Client: What is the target, and where does the nanobody sit?

Consultant: It is a DUF3310 domain-containing protein, possibly just one domain. The site is a largely helical surface mixing hydrophobic and charged side chains. Structures and binding effects here are a model's plausible estimates, not measurements.

Client: The target sequence is: MADDPINPKHYAGTECAEIGERLTGNSYQVLKYNWRLGKKDAATIELGKSIWYLDREIELAWAGWRPPTALVLPTDAWFYERYRHRDDHVQAVAINLINWNRHGDRDCLHILRAELTKLHHTLEENN

The starting nanobody, numbered sequentially, is: QVQLVESGGGSVQAGGSLRLSCAASGYSKNSDIFGWFRQAPGKEREGVAALELNDGKTYYADSVKGRFTVSLDNAKNTVYLQMNSLKPEDTALYYCAAIKIGKGLFGYKDGEYYWGQGTQVTVSA

In silico complex, binder last:
């Protein structure tokens, strides 16, 4: 059937979807590729993909576009209660994407870009 | 300490070109972005173009895409804004900024903006 999962929901990051489905599409892709960042070569590929989507969002933001104001976003309390156990990388990615969607503040996207490109460079050097 | 000096502003007729320069002194590689912003009388300051220092990626406001180009000369620590096909709507005070993006676990930012004094661009019909 069309819904037969190759990637079961608990493995596919049901937690990621709880946040991502409330965000813009590019934000969701950035979150998704950082949610289960793999090791070495897989992480390098995933970071590259996430930077591509992040750059799409930054281009839109500089063009003058902002996320819809009607989005129903996770509160800080909701996020902390559920995800304070996640590593700092995932928390930083999620929080900056939520804040971008909440405030339309381009700096949130650029914070992420600085971190993702630094990590991507580090992984390439260690290969 | 970073100091930014803009130059290259002036008056030009519609369809003309100008090149703005932003010379940084005391600048180090601690900044993450150079940006150009503009403010017309009675309007809010808006982003015009930006350049990421780590890989040279550029971004533009829709109103200037295809007409304006931002670039960096590392040897001179100077950022340029080439403005072609100028329109009266481009009339504004143009600022450059060196921007150090802050970090925060919960998305709080303490970005540091270092602004130039601004240079006037006036485009007559």
């Amino acid at each position: 059937m069309a819904d037969d999962p190759i990637n079961p929901k608990h493995y596919a990051g049901t937690e990621c979807a709880e946040i991502g489905e409330r965000l813009t599409g590019n934000s969701y892709q950035v979150l998704k590729y950082n949610w289960r960042l793999g090791k070495k070569d897989a992480a390098t590929i995933e970071l590259g993909k996430s930077i591509w989507y992040l750059d799409r969002e930054i281009e839109l933001a500089w063009a003058g576009w902002r996320p819809p104001t009607a989005l129903v976003l996770p509160t800080d309390a909701w996020f902390y209660e559920r995800y304070r156990h996640r590593d700092d990388h995932v928390q930083a990615v999620a929080i900056n994407l939520i804040n971008w969607n909440r405030h339309g503040d381009r700096d949130c996207l650029h914070i992420l870009r600085a971190e993702l490109t630094k990590l991507h460079h580090t992984l390439e050097e260690n290969n | 300490q970073v100091q930014l000096v803009e130059s290259g502003g002036g008056s030009v007729q519609a369809g003309g070109s100008l090149r703005l320069s932003c010379a940084a002194s005391g600048y180090s590689k601690n900044s993450d972005i150079f940006g150009w912003f503009r403010q017309a009388p009675g309007k809010e300051r808006e982003g015009v173009a930006a350049l990421e220092l780590n890989d040279g990626k550029t971004y533009y406001a829709d109103s200037v895409k295809g007409r304006f180009t931002v670039s960096l000369d590392n040897a001179k620590n100077t950022v340029y804004l080439q403005m072609n096909s100028l329109k009266p709507e481009d009339t504004a005070l143009y600022y450059c900024a060196a921007i150090k993006i802050g970090k925060g676990l919960f998305g709080y930012k303490d970005g540091e903006y270092y602004w130039g004094q601004g240079t006037q661009v006036t485009v007559s019909a």

Binder Asp55 forms a salt bridge with target Arg113. Binder Tyr59 hydrogen-bonds to that arginine and contacts target Ile58, Glu59, Trp62 and His110. Would Asp55Asn with Tyr59Phe be a gain or a loss?

Consultant: A large predicted loss, with no reliable pose. Removing both charge and hydroxyl probably leaves target Arg113 poorly held.

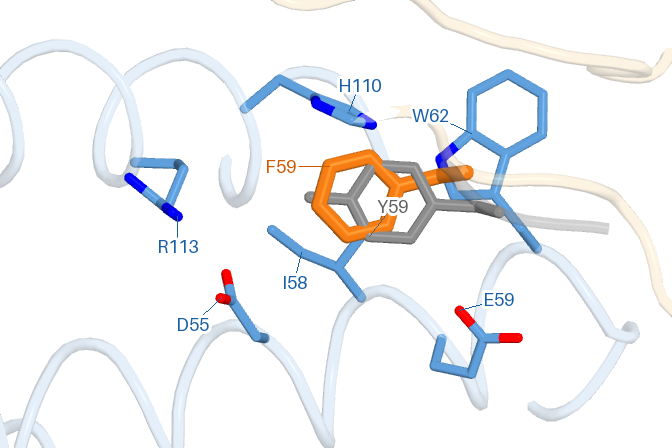
Tyr59Phe near target Trp62 and Arg113, with the old side chain gray, the new orange and target residues blue. Throughout, dashed lines are the polar contacts of just the one model drawn; a bond that most other predictions lack is treated as absent in the text.

Client: Predict how Ile33Tyr with Tyr108Thr affects complex formation. Ile33 touches target His110; Tyr108 grazes target Asp76 and Asn99.

Consultant: It is predicted to be essentially unaffected. Tyr33 adds a hydrogen bond to target Asp107, perhaps offset by binder Asn54 losing one to target Thr117.

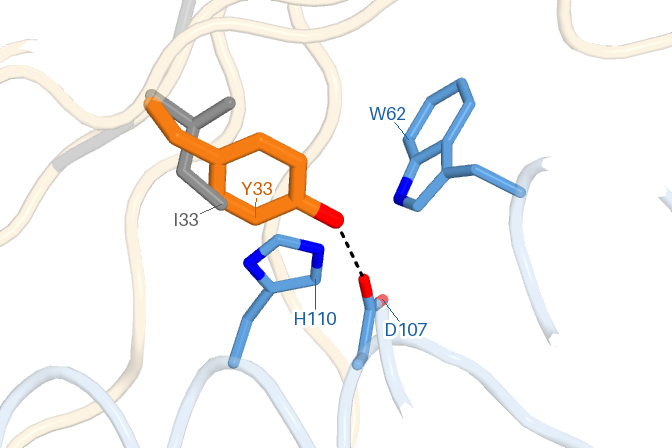
Ile33Tyr beside target Asp107 and His110.

Client: Ile101 rests against target His110 and Ile111; Gly104 brushes target Asn96. Do Ile101Leu and Gly104Leu improve or worsen binding?

Consultant: They improve predicted binding, making this the current lead. Leu101 keeps the same partners. Leu104 reaches target Ala92, Ile111 and Glu115, and its backbone hydrogen-bonds to target Asn96. It plausibly covers greasy surface that glycine cannot, though neither mutation is isolated.

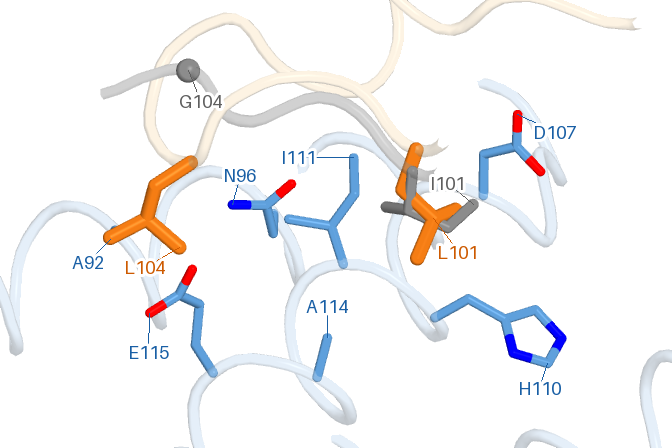
Ile101Leu and Gly104Leu among target Ala92, Asn96, His110 and Ile111.

Client: Ala50 contacts target Trp62, and Tyr108 now meets target His103. Are Ala50Glu and Tyr108Ser a gain or a loss?

Consultant: A large computed loss. Ser108 has no lasting contact. Glu50 still touches target Trp62, but binder Phe37 no longer does. A charge may disrupt this nonpolar packing.

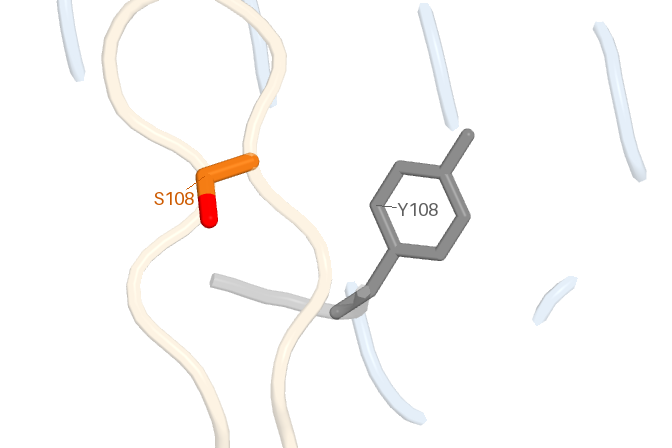
Tyr108Ser, with the old binder overlaid on the new pose.

Client: What happens to complex formation with Leu105Ser and Tyr108Gly? Leu105 touches target Ala92, and Tyr108 target His103.

Consultant: Little change is predicted. Ser105 loses contact and Gly108 only skims target Ile111. Both original side chains seem dispensable, which points suspicion at Glu50 in the previous design.

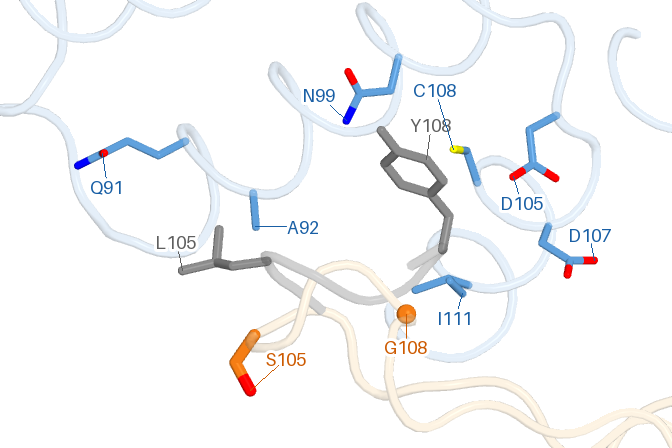
Tyr108Gly and Leu105Ser near target Ala92, Asn99 and Ile111.

Client: Do Ala50Asp, Lys57Trp and Leu105Asn help or hurt? Ala50 meets target Trp62, and Leu105 target Ala92. Lys57 contacts target Asp55 and Arg113 and forms a salt bridge with target Glu59.

Consultant: They hurt predicted binding badly, and no dependable pose emerges. Another acid at 50 and the removal of lysine's charge are both plausible causes.

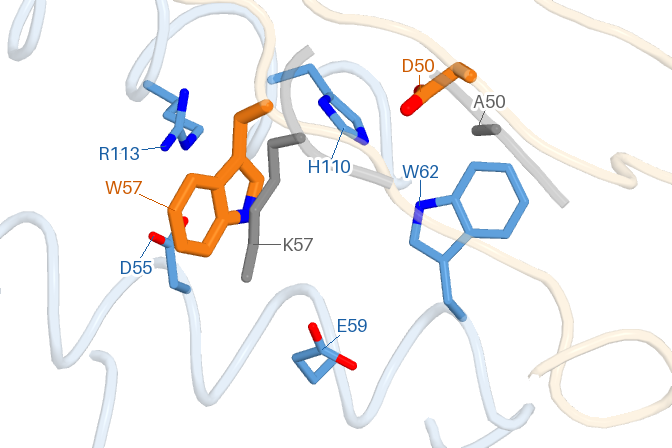
Lys57Trp and Ala50Asp near target Glu59, Trp62 and Arg113.

Client: Asn54 hydrogen-bonds to target Thr117; binder Gly107 and Asp110 have no consistent partners. Gain or loss for Asn54Ile, Gly107Ser and Asp110Gly?

Consultant: A predicted gain, so this becomes the current lead. Ile54 lies against target Thr117, and binder Glu52 gains a salt bridge to target Arg113. Ser107 grazes target Ile95 and Asn99, and Gly110 target Asp105 and Asp107. Nonpolar packing at 54 may help, as may removing an acid near those aspartates.

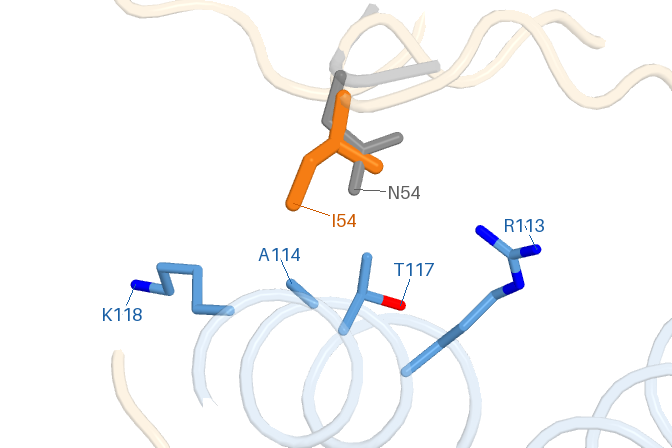
Asn54Ile beside target Arg113 and Thr117.

Client: Predict the effect of Asn30Ser, Glu52Phe and Leu105Ser. Asn30 has no regular contact, Glu52 bonds to target His110 and Arg113, and Leu105's backbone hydrogen-bonds to target Asn96.

Consultant: Complex formation is predicted to stay about level. Ser30 remains uninvolved, and Ser105 keeps the backbone bond. Phe52 leans on target His110 and Arg113, so ring packing may replace the polar bonds.

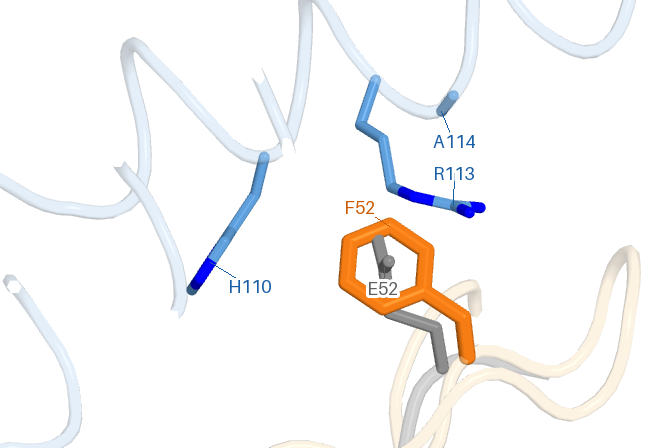
Glu52Phe against target His110 and Arg113.

Client: Binder Asp55 pairs with target Arg113; Gly110 brushes target Asp105 and Asp107. Do Asp55Ser and Gly110Phe improve or worsen binding?

Consultant: They worsen it in the model. Phe110 adds no real contact, Ser55 scarcely reaches target Arg113, and binder Glu52 and Lys57 lose their salt bridges too. The aspartate may organize this charged network.

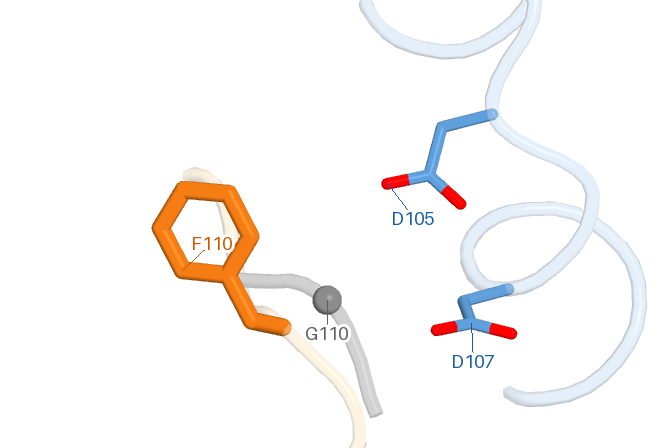
Gly110Phe near target Asp105 and Asp107.

Client: Would Leu101Ile, Ser107Asn and Tyr108Phe bring a gain or a loss? Leu101 contacts target His110 and Ile111, and Ser107 skims target Ile95 and Asn99. Tyr108 touches target Asn99, His103 and Cys108 and hydrogen-bonds to target Asp105.

Consultant: Neither, by prediction. Ile101 keeps its partners, Asn107 drifts free, and Phe108 shifts toward target Asn96, Asp107 and Ile111. New packing may compensate for the missing hydrogen bond.

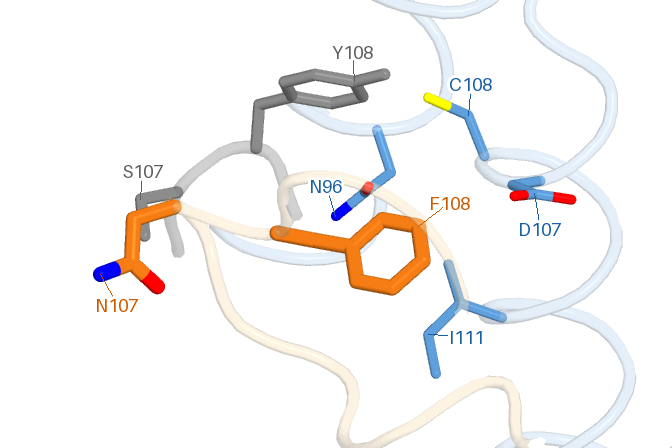
Tyr108Phe and Ser107Asn near target Cys108 and Ile111, with the old binder overlaid on the new pose.

Client: How does the complex fare with Tyr59Met and Leu105Phe? Tyr59 spans target Ile58, Glu59, Trp62, His110 and Arg113; Leu105's backbone holds target Asn96.

Consultant: Its formation is predicted to be disfavoured. Met59 loses target Glu59 and the hydrogen bond to target Arg113, while Phe105 loses its backbone bond. Tyrosine's hydroxyl may matter, as phenylalanine at 59 also lacks it, but neither replacement appears alone.

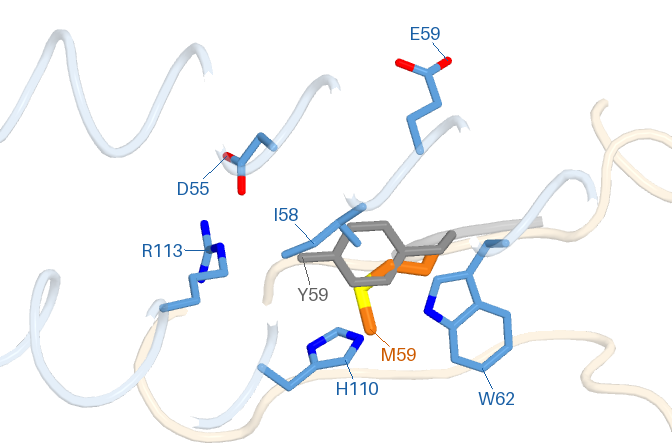
Tyr59Met among target Glu59, Trp62 and Arg113.

Client: Do Leu105Ser and Gly111Ala improve or worsen binding? The current residues make backbone hydrogen bonds to target Asn96 and Asp107, respectively.

Consultant: Neither; the prediction looks neutral. Both bonds survive, presumably because they need no side chain, and Ala111 adds contact with target Asp107.

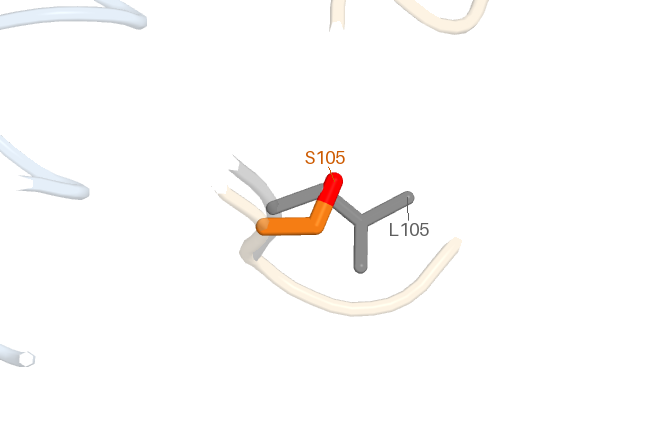
Leu105Ser in close-up.

Client: Gain or loss for Glu52Phe with Gly111Ala? Glu52 engages target His110 and Arg113, and Gly111 target Asp107.

Consultant: Neither is expected. Phe52 again rests on the same pair, while Ala111 touches target Asp107 without the backbone bond. Packing apparently compensates.

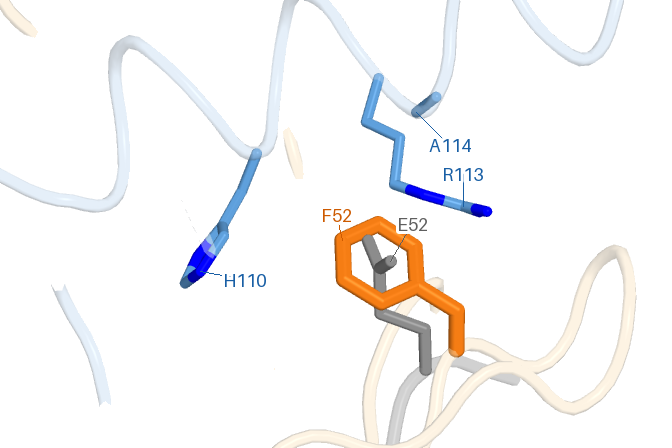
Glu52Phe beside target His110 and Arg113.

Client: Predict the outcome of Phe106Ser with Gly111Asn. Phe106 contacts target Asp88, Gln91 and Ala92, and its backbone hydrogen-bonds to target Tyr80. Gly111 bonds to target Asp107.

Consultant: Complex formation is predicted to suffer. Asn111 hydrogen-bonds to target Asp107, but Ser106 disengages, and binder Leu104 and Leu105 lose target Asn96. The ring probably anchors this stretch of CDR3.

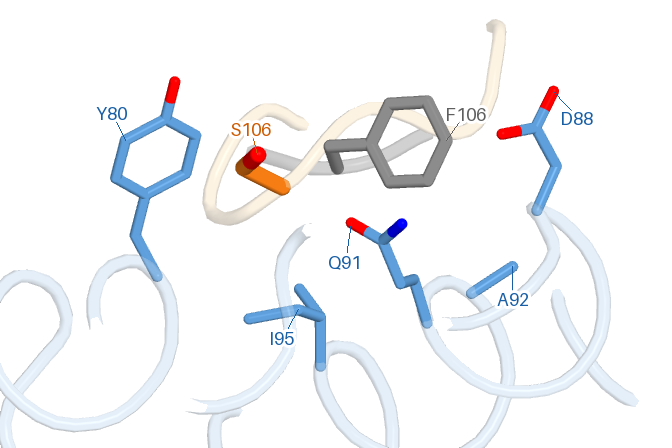
Phe106Ser near target Tyr80, Asp88, Gln91 and Ala92.

Client: Do Glu52Leu, Lys103Phe and Gly111Lys help or hurt? Glu52 holds target His110 and Arg113, Lys103 grazes target Ile111, and Gly111 bonds to target Asp107.

Consultant: Predicted binding worsens sharply, although Lys111 forms salt bridges with target Asp105 and Asp107. Phe103 remains peripheral, Leu52 loses target His110, and binder Leu104 loses target Asn96 and Leu112. Lost packing may outweigh the new bridges, but the contacts single out no mutation.

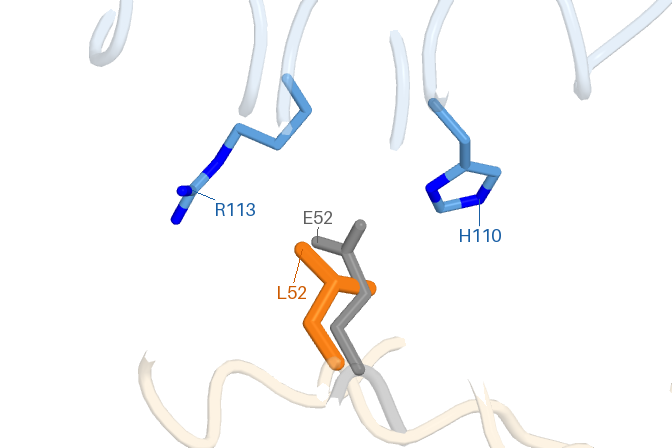
Glu52Leu near target His110 and Arg113.

Client: Which design is best overall?

Consultant: The one carrying Asn54Ile, Ile101Leu, Gly104Leu, Gly107Ser and Asp110Gly. It is predicted to bind far better than the start, with a confidently modelled interface.

Its sequence is: QVQLVESGGGSVQAGGSLRLSCAASGYSKNSDIFGWFRQAPGKEREGVAALELIDGKTYYADSVKGRFTVSLDNAKNTVYLQMNSLKPEDTALYYCAAIKLGKLLFSYKGGEYYWGQGTQVTVSA

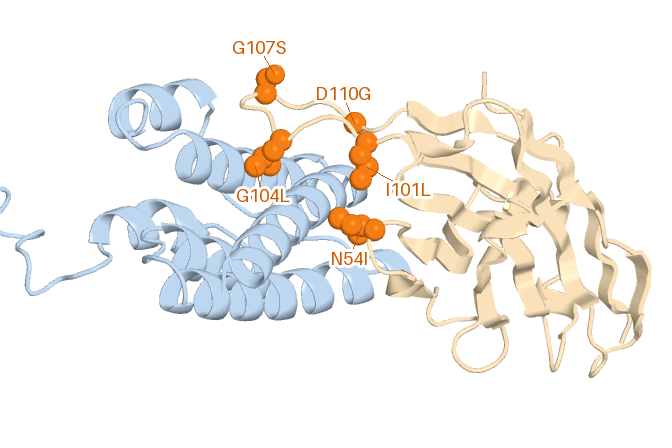
The final complex, target pale blue and binder pale orange, with changed side chains as orange spheres.

Client: What does this target want from a binder?

Consultant: The predictions favor keeping CDR2's Asp55, Lys57 and Tyr59 around target Glu59 and Arg113, with glutamate or phenylalanine at binder 52 and isoleucine at 54. Target Trp62 appears to prefer nonpolar neighbours, binder Phe37 and Ala50.

In CDR3, they favor leucine or isoleucine at 101, leucine at 104, phenylalanine at 106 and a small residue at 111. Position 105 tolerates serine, and 108 several replacements.

They discourage acids at binder 50, removing Asp55's charge or Tyr59's hydroxyl, and shrinking Phe106. Because mutations come in groups, each preference remains an inference.